# An antibody Fv against a NO VEIN C-terminal domain protein

The target is a bacterial Protein NO VEIN C-terminal domain-containing protein.

Target sequence: MLLTAEKSECEKNQKIIVSRDKGSSCQHRAINDKGQSDVRQYQLDGKLVVDETCCDYLVLNDSTKSAYFIELKGSDIRTAVSQLEVTERRFRAELKGYAMFYRIIAKKMRTHELKSNTVRKFQDKYGAKLQYATEKMEERI

Starting Fv, numbered sequentially along each chain: VH: QVQLQESGPGLVKPSQTLSLTCSFSGFSLSISNIDAGWIRQPSGKGLEWLAYINQKKKTDYNPSLKSRLTISKDTSKNQVSLKITSVTAADTAVYFCARDKKGWYDYWGQGTLVTVSS VL: DIQMTQSTSSLSASVGDRVTITCRASQRIFVDIAWYQQKPGKAVKLLIYYGYANQSGVPSRFSGSGSGTDYTLTISSLQQEDFATYFCQQSVSKVYTFGQGTKLEIK

The predicted pose of the binder on its target:
């Protein structure tokens, strides 16, 4: 198993979990109210997963069995959707019983990109579980 | 318990290269995705960020000093190092290493004083 | 570079007082700010990350607030051990910068 407690980058009851690359305007902020839930965070691309396509970060709420697949995208939203889908498939067995959520944070969002067939199919499949934001996203987990 | 400890020469002559080492204990650089950095503080002055290195050995430097700085990581020795070439009296400071946790430093070493004097 | 300005270099207060330390950024930093405590001969200690979250083990009398360019560290009831120098730091840009520091002295 790749998703071990030892490899988590956040403390078990950390109050705010920030997923970002240094100097990037794109970030995801997960709020663990009062530290009440057991949480984990993994930087997947380039550390935990090497030489494979994957999204940038995975944030878990183990108390609610919720998994947040996070792509911090600078350029191409079609690529981001593809990476989220591949990553979910990769970890599906380890995260059996978890509800899956997909988050794409980009410097800008173009209407024609959001209407592409690939994004539309993903949106149709996942509905409200797929969310987009420009630059910053903050949510309670 | 996580601890960081700086090691340096104490005294360096002008024009020489200053070499600093940060040793981590209670934490493995080979297991965790935690970044590291170096910060310095001249006597009676504020803190100046110097350098950053991530788990993929990607580096970033203070632009005003970039040509003289090199940061490196040795995960087998659990160490992060900084070199500053062509030092002058202006490089006299207390040097800190710190663990960078997505933009803030959650653990610091106690600092090591380096004096540049002929 | 984003400049961080702590306009007060030194502040005197008594045990039990409410103390406020301010930090102003030269541009909007979106709560990407941390506060540190420095005592002579001691490792620097993180107090507040992300503008308002207390680091593990930091007493609740320390709090952070602010938005945009103006940020504040508050100590709600000053204790003897809170004598120190306090620094803000931004992490919005690739070049991290610190405020000049505010030395808190106990009367």

All structures and outcomes here are computed predictions, untested by experiment.

## The VH CDR2 loop and its neighbors

Trial 1 changes VH Gln55 to Met and VH Asp60 to Glu in the starting design, the first parent. The glutamine hydrogen-bonds to target Gln43, and the aspartate forms a salt bridge with target Lys22. Predicted affinity is far lower, and the Fv cannot be placed reliably on the target. Methionine lacks the amide, and glutamate holds its charge one methylene farther out, so either could be responsible.

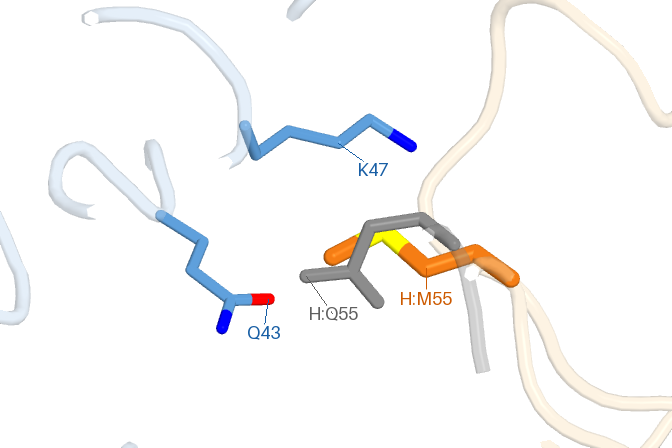
VH Gln55 to Met beside target Gln43 and Lys47, with the old side chain gray, the new one orange and target residues blue. Each close-up shows one of several predicted models, with close polar atoms joined by dashes; the description keeps to bonds found in a majority of the models.

Trial 2 combines VH Lys56 to Phe with VL Tyr52 to Pro, replacing residues that rest against target Gly46 and Ile16, respectively. The calculation strongly disfavors the pair and finds no dependable binding mode. Proline removes an aromatic surface and may distort VL CDR2, though its effect cannot be separated from that of the phenylalanine.

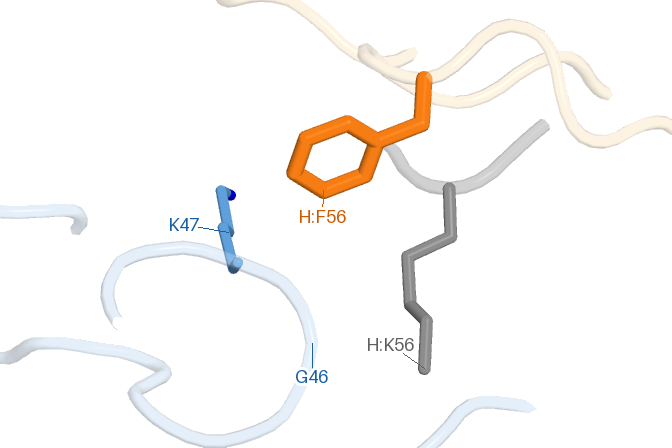
VH Lys56 to Phe beside target Gly46 and Lys47.

In trial 3, VH Asp60 to Tyr accompanies VL Val95 to Tyr. The aspartate pairs with target Lys22, which the valine only grazes. Predicted affinity decreases sharply, leaving the geometry uncertain. Loss of the salt bridge is a plausible cause, as is crowding by the added rings.

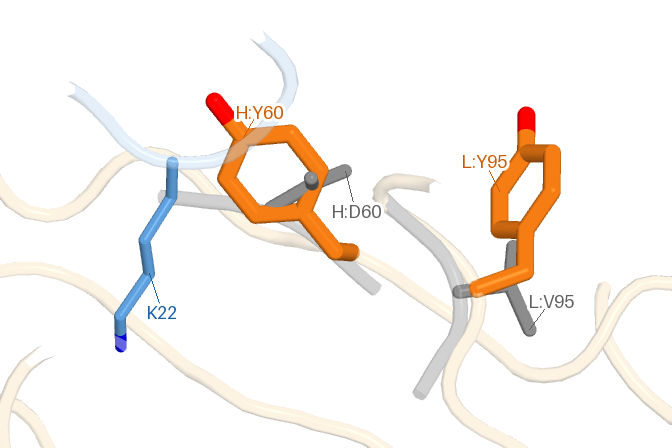
VH Asp60 to Tyr and VL Val95 to Tyr around target Lys22.

## The VL CDR1 and CDR2 loops

Trial 4 changes VL Val31 to Ser, where the valine makes only glancing contact with target Arg29. Predicted affinity increases, and this variant becomes the parent. Serine has no persistent partner on the target, so direct contacts do not explain the gain. A small polar residue may simply fit this charged neighborhood better than a branched hydrophobic one.

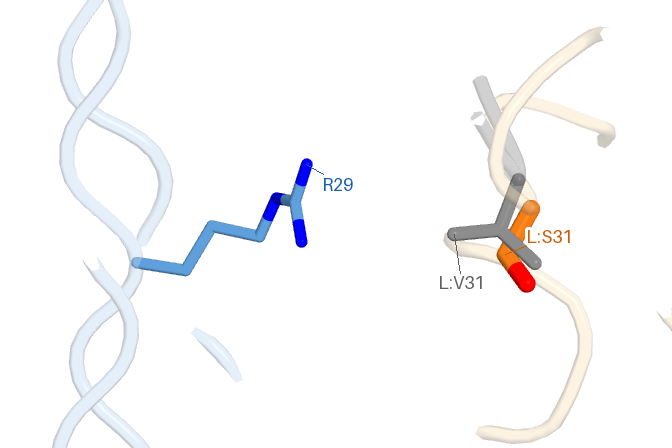
VL Val31 to Ser near target Arg29.

Trial 5, VL Tyr52 to Phe, removes the hydroxyl from a ring lying against target Ile16. Predicted affinity is lower, so the parent keeps its tyrosine. Phenylalanine still meets the isoleucine, which leaves the loss unexplained by the contacts. The hydroxyl may suit a ring edge that remains exposed to water.

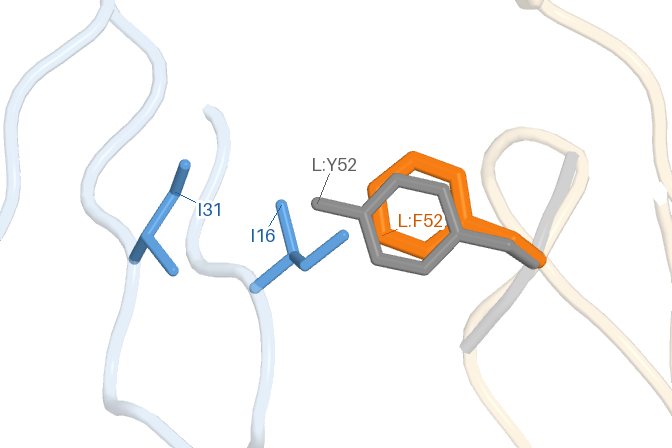
VL Tyr52 to Phe beside target Ile16 and Ile31.

Trial 6 pairs VH Gln55 to Lys with VL Asp32 to Asn. In this parent, the glutamine leans on target Lys47 and the aspartate forms a salt bridge with target Arg20. The variant is heavily disfavored by the calculation, and no credible complex emerges. Both mutations make the binder more positive next to basic target residues, so poorer charge complementarity is a likely reason.

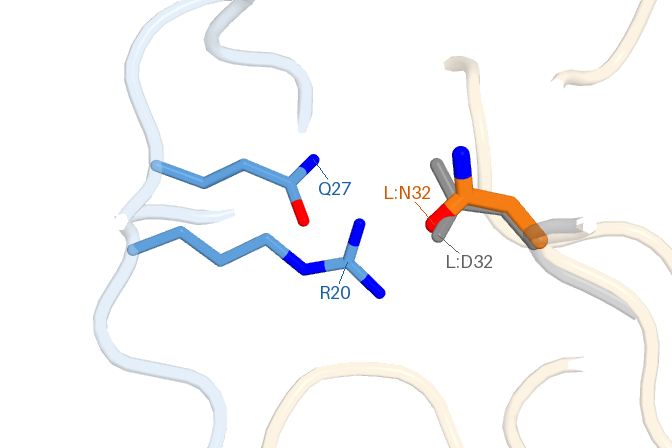
VL Asp32 to Asn, overlaid on the parent's pose, with target Arg20 and Gln27.

## VH CDR3 and the charged contacts

Trial 7 changes VH Ile31 to Leu and VH Lys102 to Asn. The isoleucine touches target Glu6 and Lys7. The lysine forms a salt bridge with target Glu9, lies along target Val18 and Tyr57, and hydrogen-bonds through its backbone to target Arg20. Predicted affinity is much lower, with no well-defined bound arrangement. Asparagine offers neither the charge nor the reach of lysine, which may account for this, although the altered branching at VH position 31 could contribute.

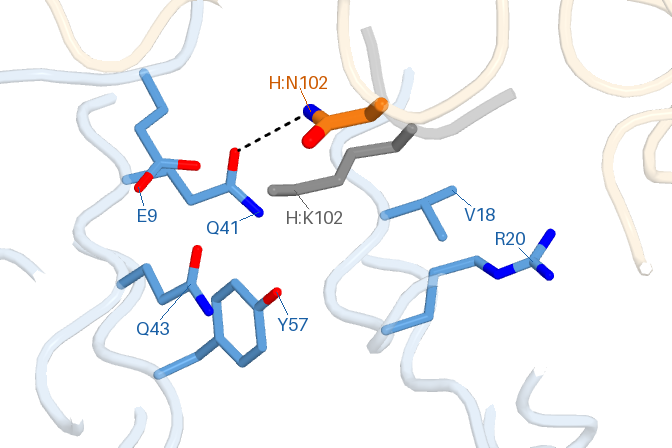
VH Lys102 to Asn among target Glu9, Val18, Arg20 and Tyr57.

In trial 8, VH Trp104 to Tyr shrinks a ring that sits against target Val18. Predicted affinity is essentially unchanged, and the parent stays. The new tyrosine hydrogen-bonds to target Gln14. Nearby, VL Tyr49 leaves target Ile16 for Gln14, while VL Tyr50 gains contact with target Val18 and bonds to target Arg29 through its backbone instead of its side chain. The gains and losses appear to balance.

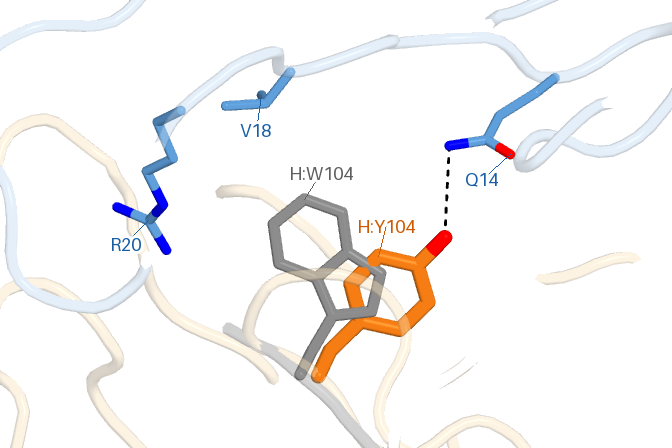
VH Trp104 to Tyr with target Gln14, Val18 and Arg20.

Trial 9 introduces VH Lys101 to Asn and VH Lys102 to Gln. Both lysines engage target Glu9, the first by a hydrogen bond to its backbone and the second by a salt bridge. Predicted affinity decreases greatly, and the Fv has no reliable placement. The amides can still form hydrogen bonds, so the result suggests that this loop needs positive charge or longer reach.

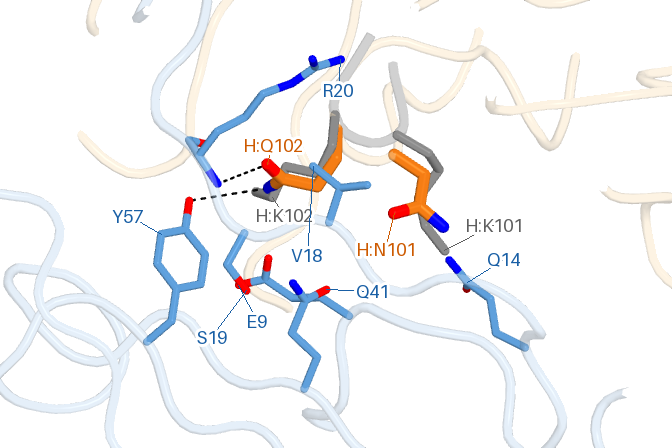
VH Lys101 to Asn and VH Lys102 to Gln near target Glu9, Val18, Arg20 and Tyr57.

Trial 10 makes a single mutation, VH Asp60 to Phe, at the CDR2 salt bridge to target Lys22. The calculation strongly disfavors it and cannot settle on a complex. Here the loss belongs to this position alone. Together with the glutamate and tyrosine variants, it suggests that the target lysine prefers a carboxylate on a short side chain.

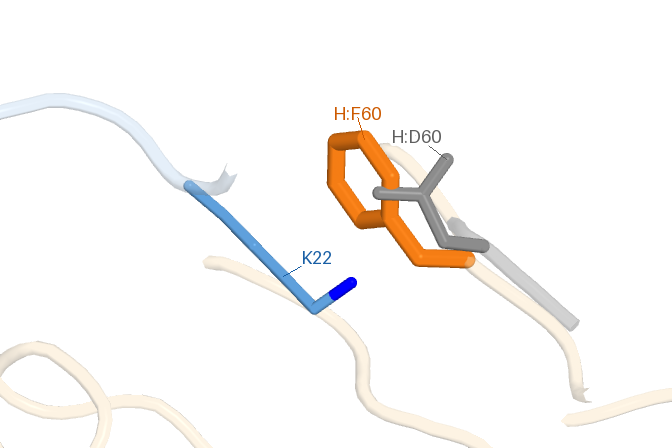
VH Asp60 to Phe, overlaid on the parent's pose, with target Lys22.

## The packing surfaces of the CDR2 loops

Trial 11 combines VH Gln55 to Phe with VH Trp104 to Phe, where the old residues contact target Lys47 and Val18, respectively. Predicted affinity is higher, and both mutations pass into the parent. VH Phe55 lies against target Gln43 and Lys47, while VH Phe104 just brushes target Gln14. VL Tyr49 and Tyr50 rearrange much as in trial 8, and VH Asn33 loses its packing against target Glu9. A flat ring covering the methylene groups of polar target side chains could explain the gain, but neither mutation is tested alone.

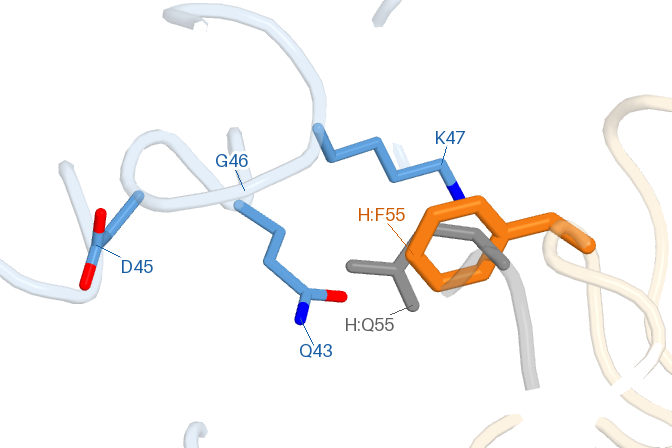
VH Gln55 to Phe beside target Gln43, Asp45, Gly46 and Lys47.

Trial 12 changes VH Lys56 to Gln and VL Tyr50 to Asp. The lysine touches target Gly46, while the tyrosine covers target Ile16 and Val18 and bonds through its backbone to target Arg29. Predicted affinity is far lower, and the binding mode is unresolved. A short, charged aspartate is probably a poor partner for this hydrophobic patch, though the glutamine may also play a part.

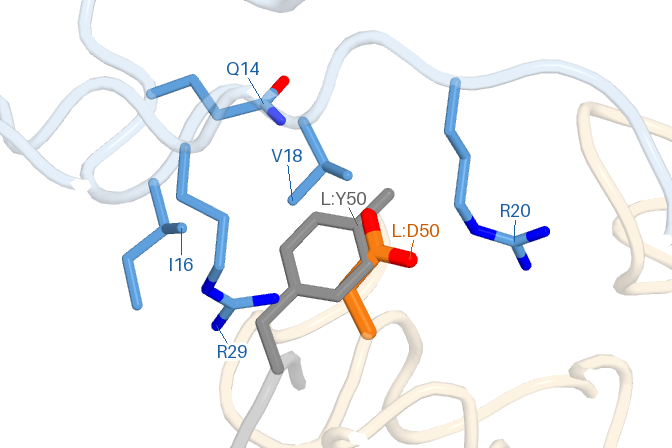
VL Tyr50 to Asp near target Ile16, Val18 and Arg29.

## Around the CDR3 loops

In trial 13, VH Lys56 to Asn accompanies VL Val92 to Tyr. The lysine rests on target Gly46, and the valine scarcely reaches target Gly23. The calculation favors this variant, which becomes the parent. VH Asn56 makes no lasting target contact, whereas the backbone of VL Tyr92 hydrogen-bonds to target Arg20. The tyrosine may help position its loop, and removing a positive charge near target Lys47 may ease repulsion, but their shares are unknown.

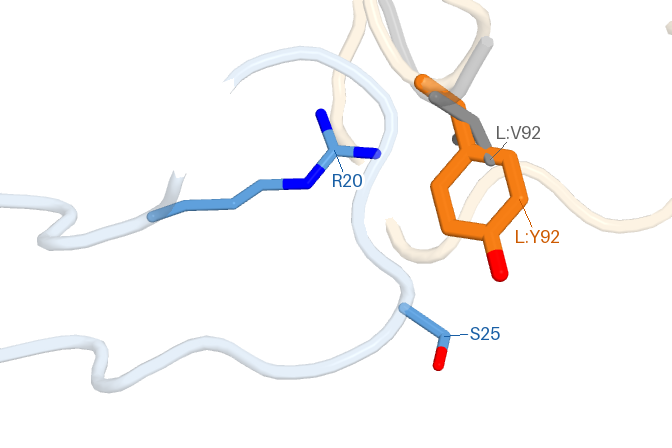
VL Val92 to Tyr with target Arg20 and Ser25.

Trial 14 pairs VH Lys102 to Gln with VL Lys94 to Thr. The VH lysine now forms a salt bridge with target Glu9, touches target Gln41 and hydrogen-bonds to target Gln43, while the VL lysine bonds through its backbone to target Lys22. Predicted affinity decreases steeply, without a trustworthy bound structure. Threonine could in principle keep a backbone bond, making the lost salt bridge the likelier, though unproven, cause.

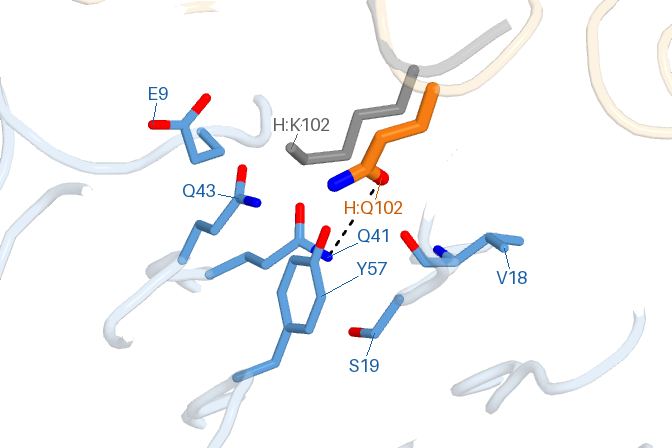
VH Lys102 to Gln among target Glu9, Gln41, Gln43 and Tyr57.

Trial 15 combines VH Lys102 to Phe with VL Lys94 to Thr, replacing the same partners of target Glu9 and Lys22. Predicted affinity is again much lower, and the placement is uncertain. Aromatic bulk apparently does not make up for lysine's charge, although the shared threonine could contribute to both results.

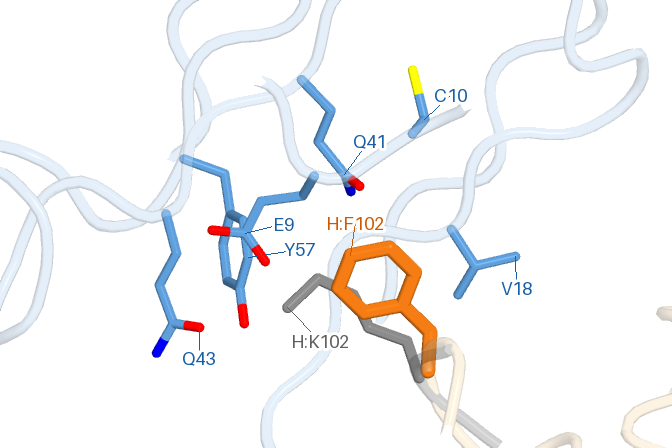
VH Lys102 to Phe, overlaid on the parent's pose, with target Glu9, Gln41, Gln43 and Tyr57.

## The whole interface

The best design comes from trial 13, with predicted affinity far higher than the start and a confidently modelled interface. It carries VH Gln55 to Phe, VH Lys56 to Asn, VH Trp104 to Phe, VL Val31 to Ser and VL Val92 to Tyr.

Final Fv: VH: QVQLQESGPGLVKPSQTLSLTCSFSGFSLSISNIDAGWIRQPSGKGLEWLAYINFNKKTDYNPSLKSRLTISKDTSKNQVSLKITSVTAADTAVYFCARDKKGFYDYWGQGTLVTVSS VL: DIQMTQSTSSLSASVGDRVTITCRASQRIFSDIAWYQQKPGKAVKLLIYYGYANQSGVPSRFSGSGSGTDYTLTISSLQQEDFATYFCQQSYSKVYTFGQGTKLEIK

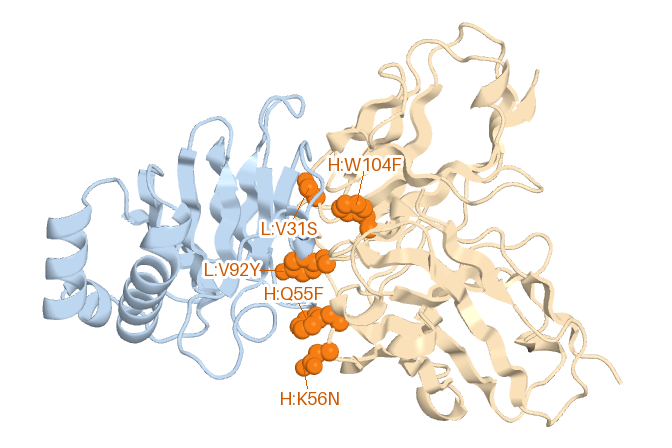
The final complex, with the target pale blue, the binder pale orange and side chains that differ from the start as orange spheres.

The predictions favor a binder that matches this target's charges: aspartate at VH 60 for target Lys22, aspartate at VL 32 for target Arg20 and Arg29, and lysines at VH 101 and 102 for target Glu11 and Glu9. They also favor tyrosines at VL 50 and 52 over the patch formed by target Ile16 and Val18, and serine at VL 31. Phenylalanines at VH 55 and 104 are favored as a pair, as are asparagine at VH 56 and tyrosine at VL 92.

The changes to avoid are those that neutralize or displace a salt bridge, put charge on the hydrophobic patch, or remove the hydroxyl of VL Tyr52, although much of this evidence comes from paired mutations. Every predicted gain leaves the salt-bridging residues in place and adjusts the lighter contacts around them.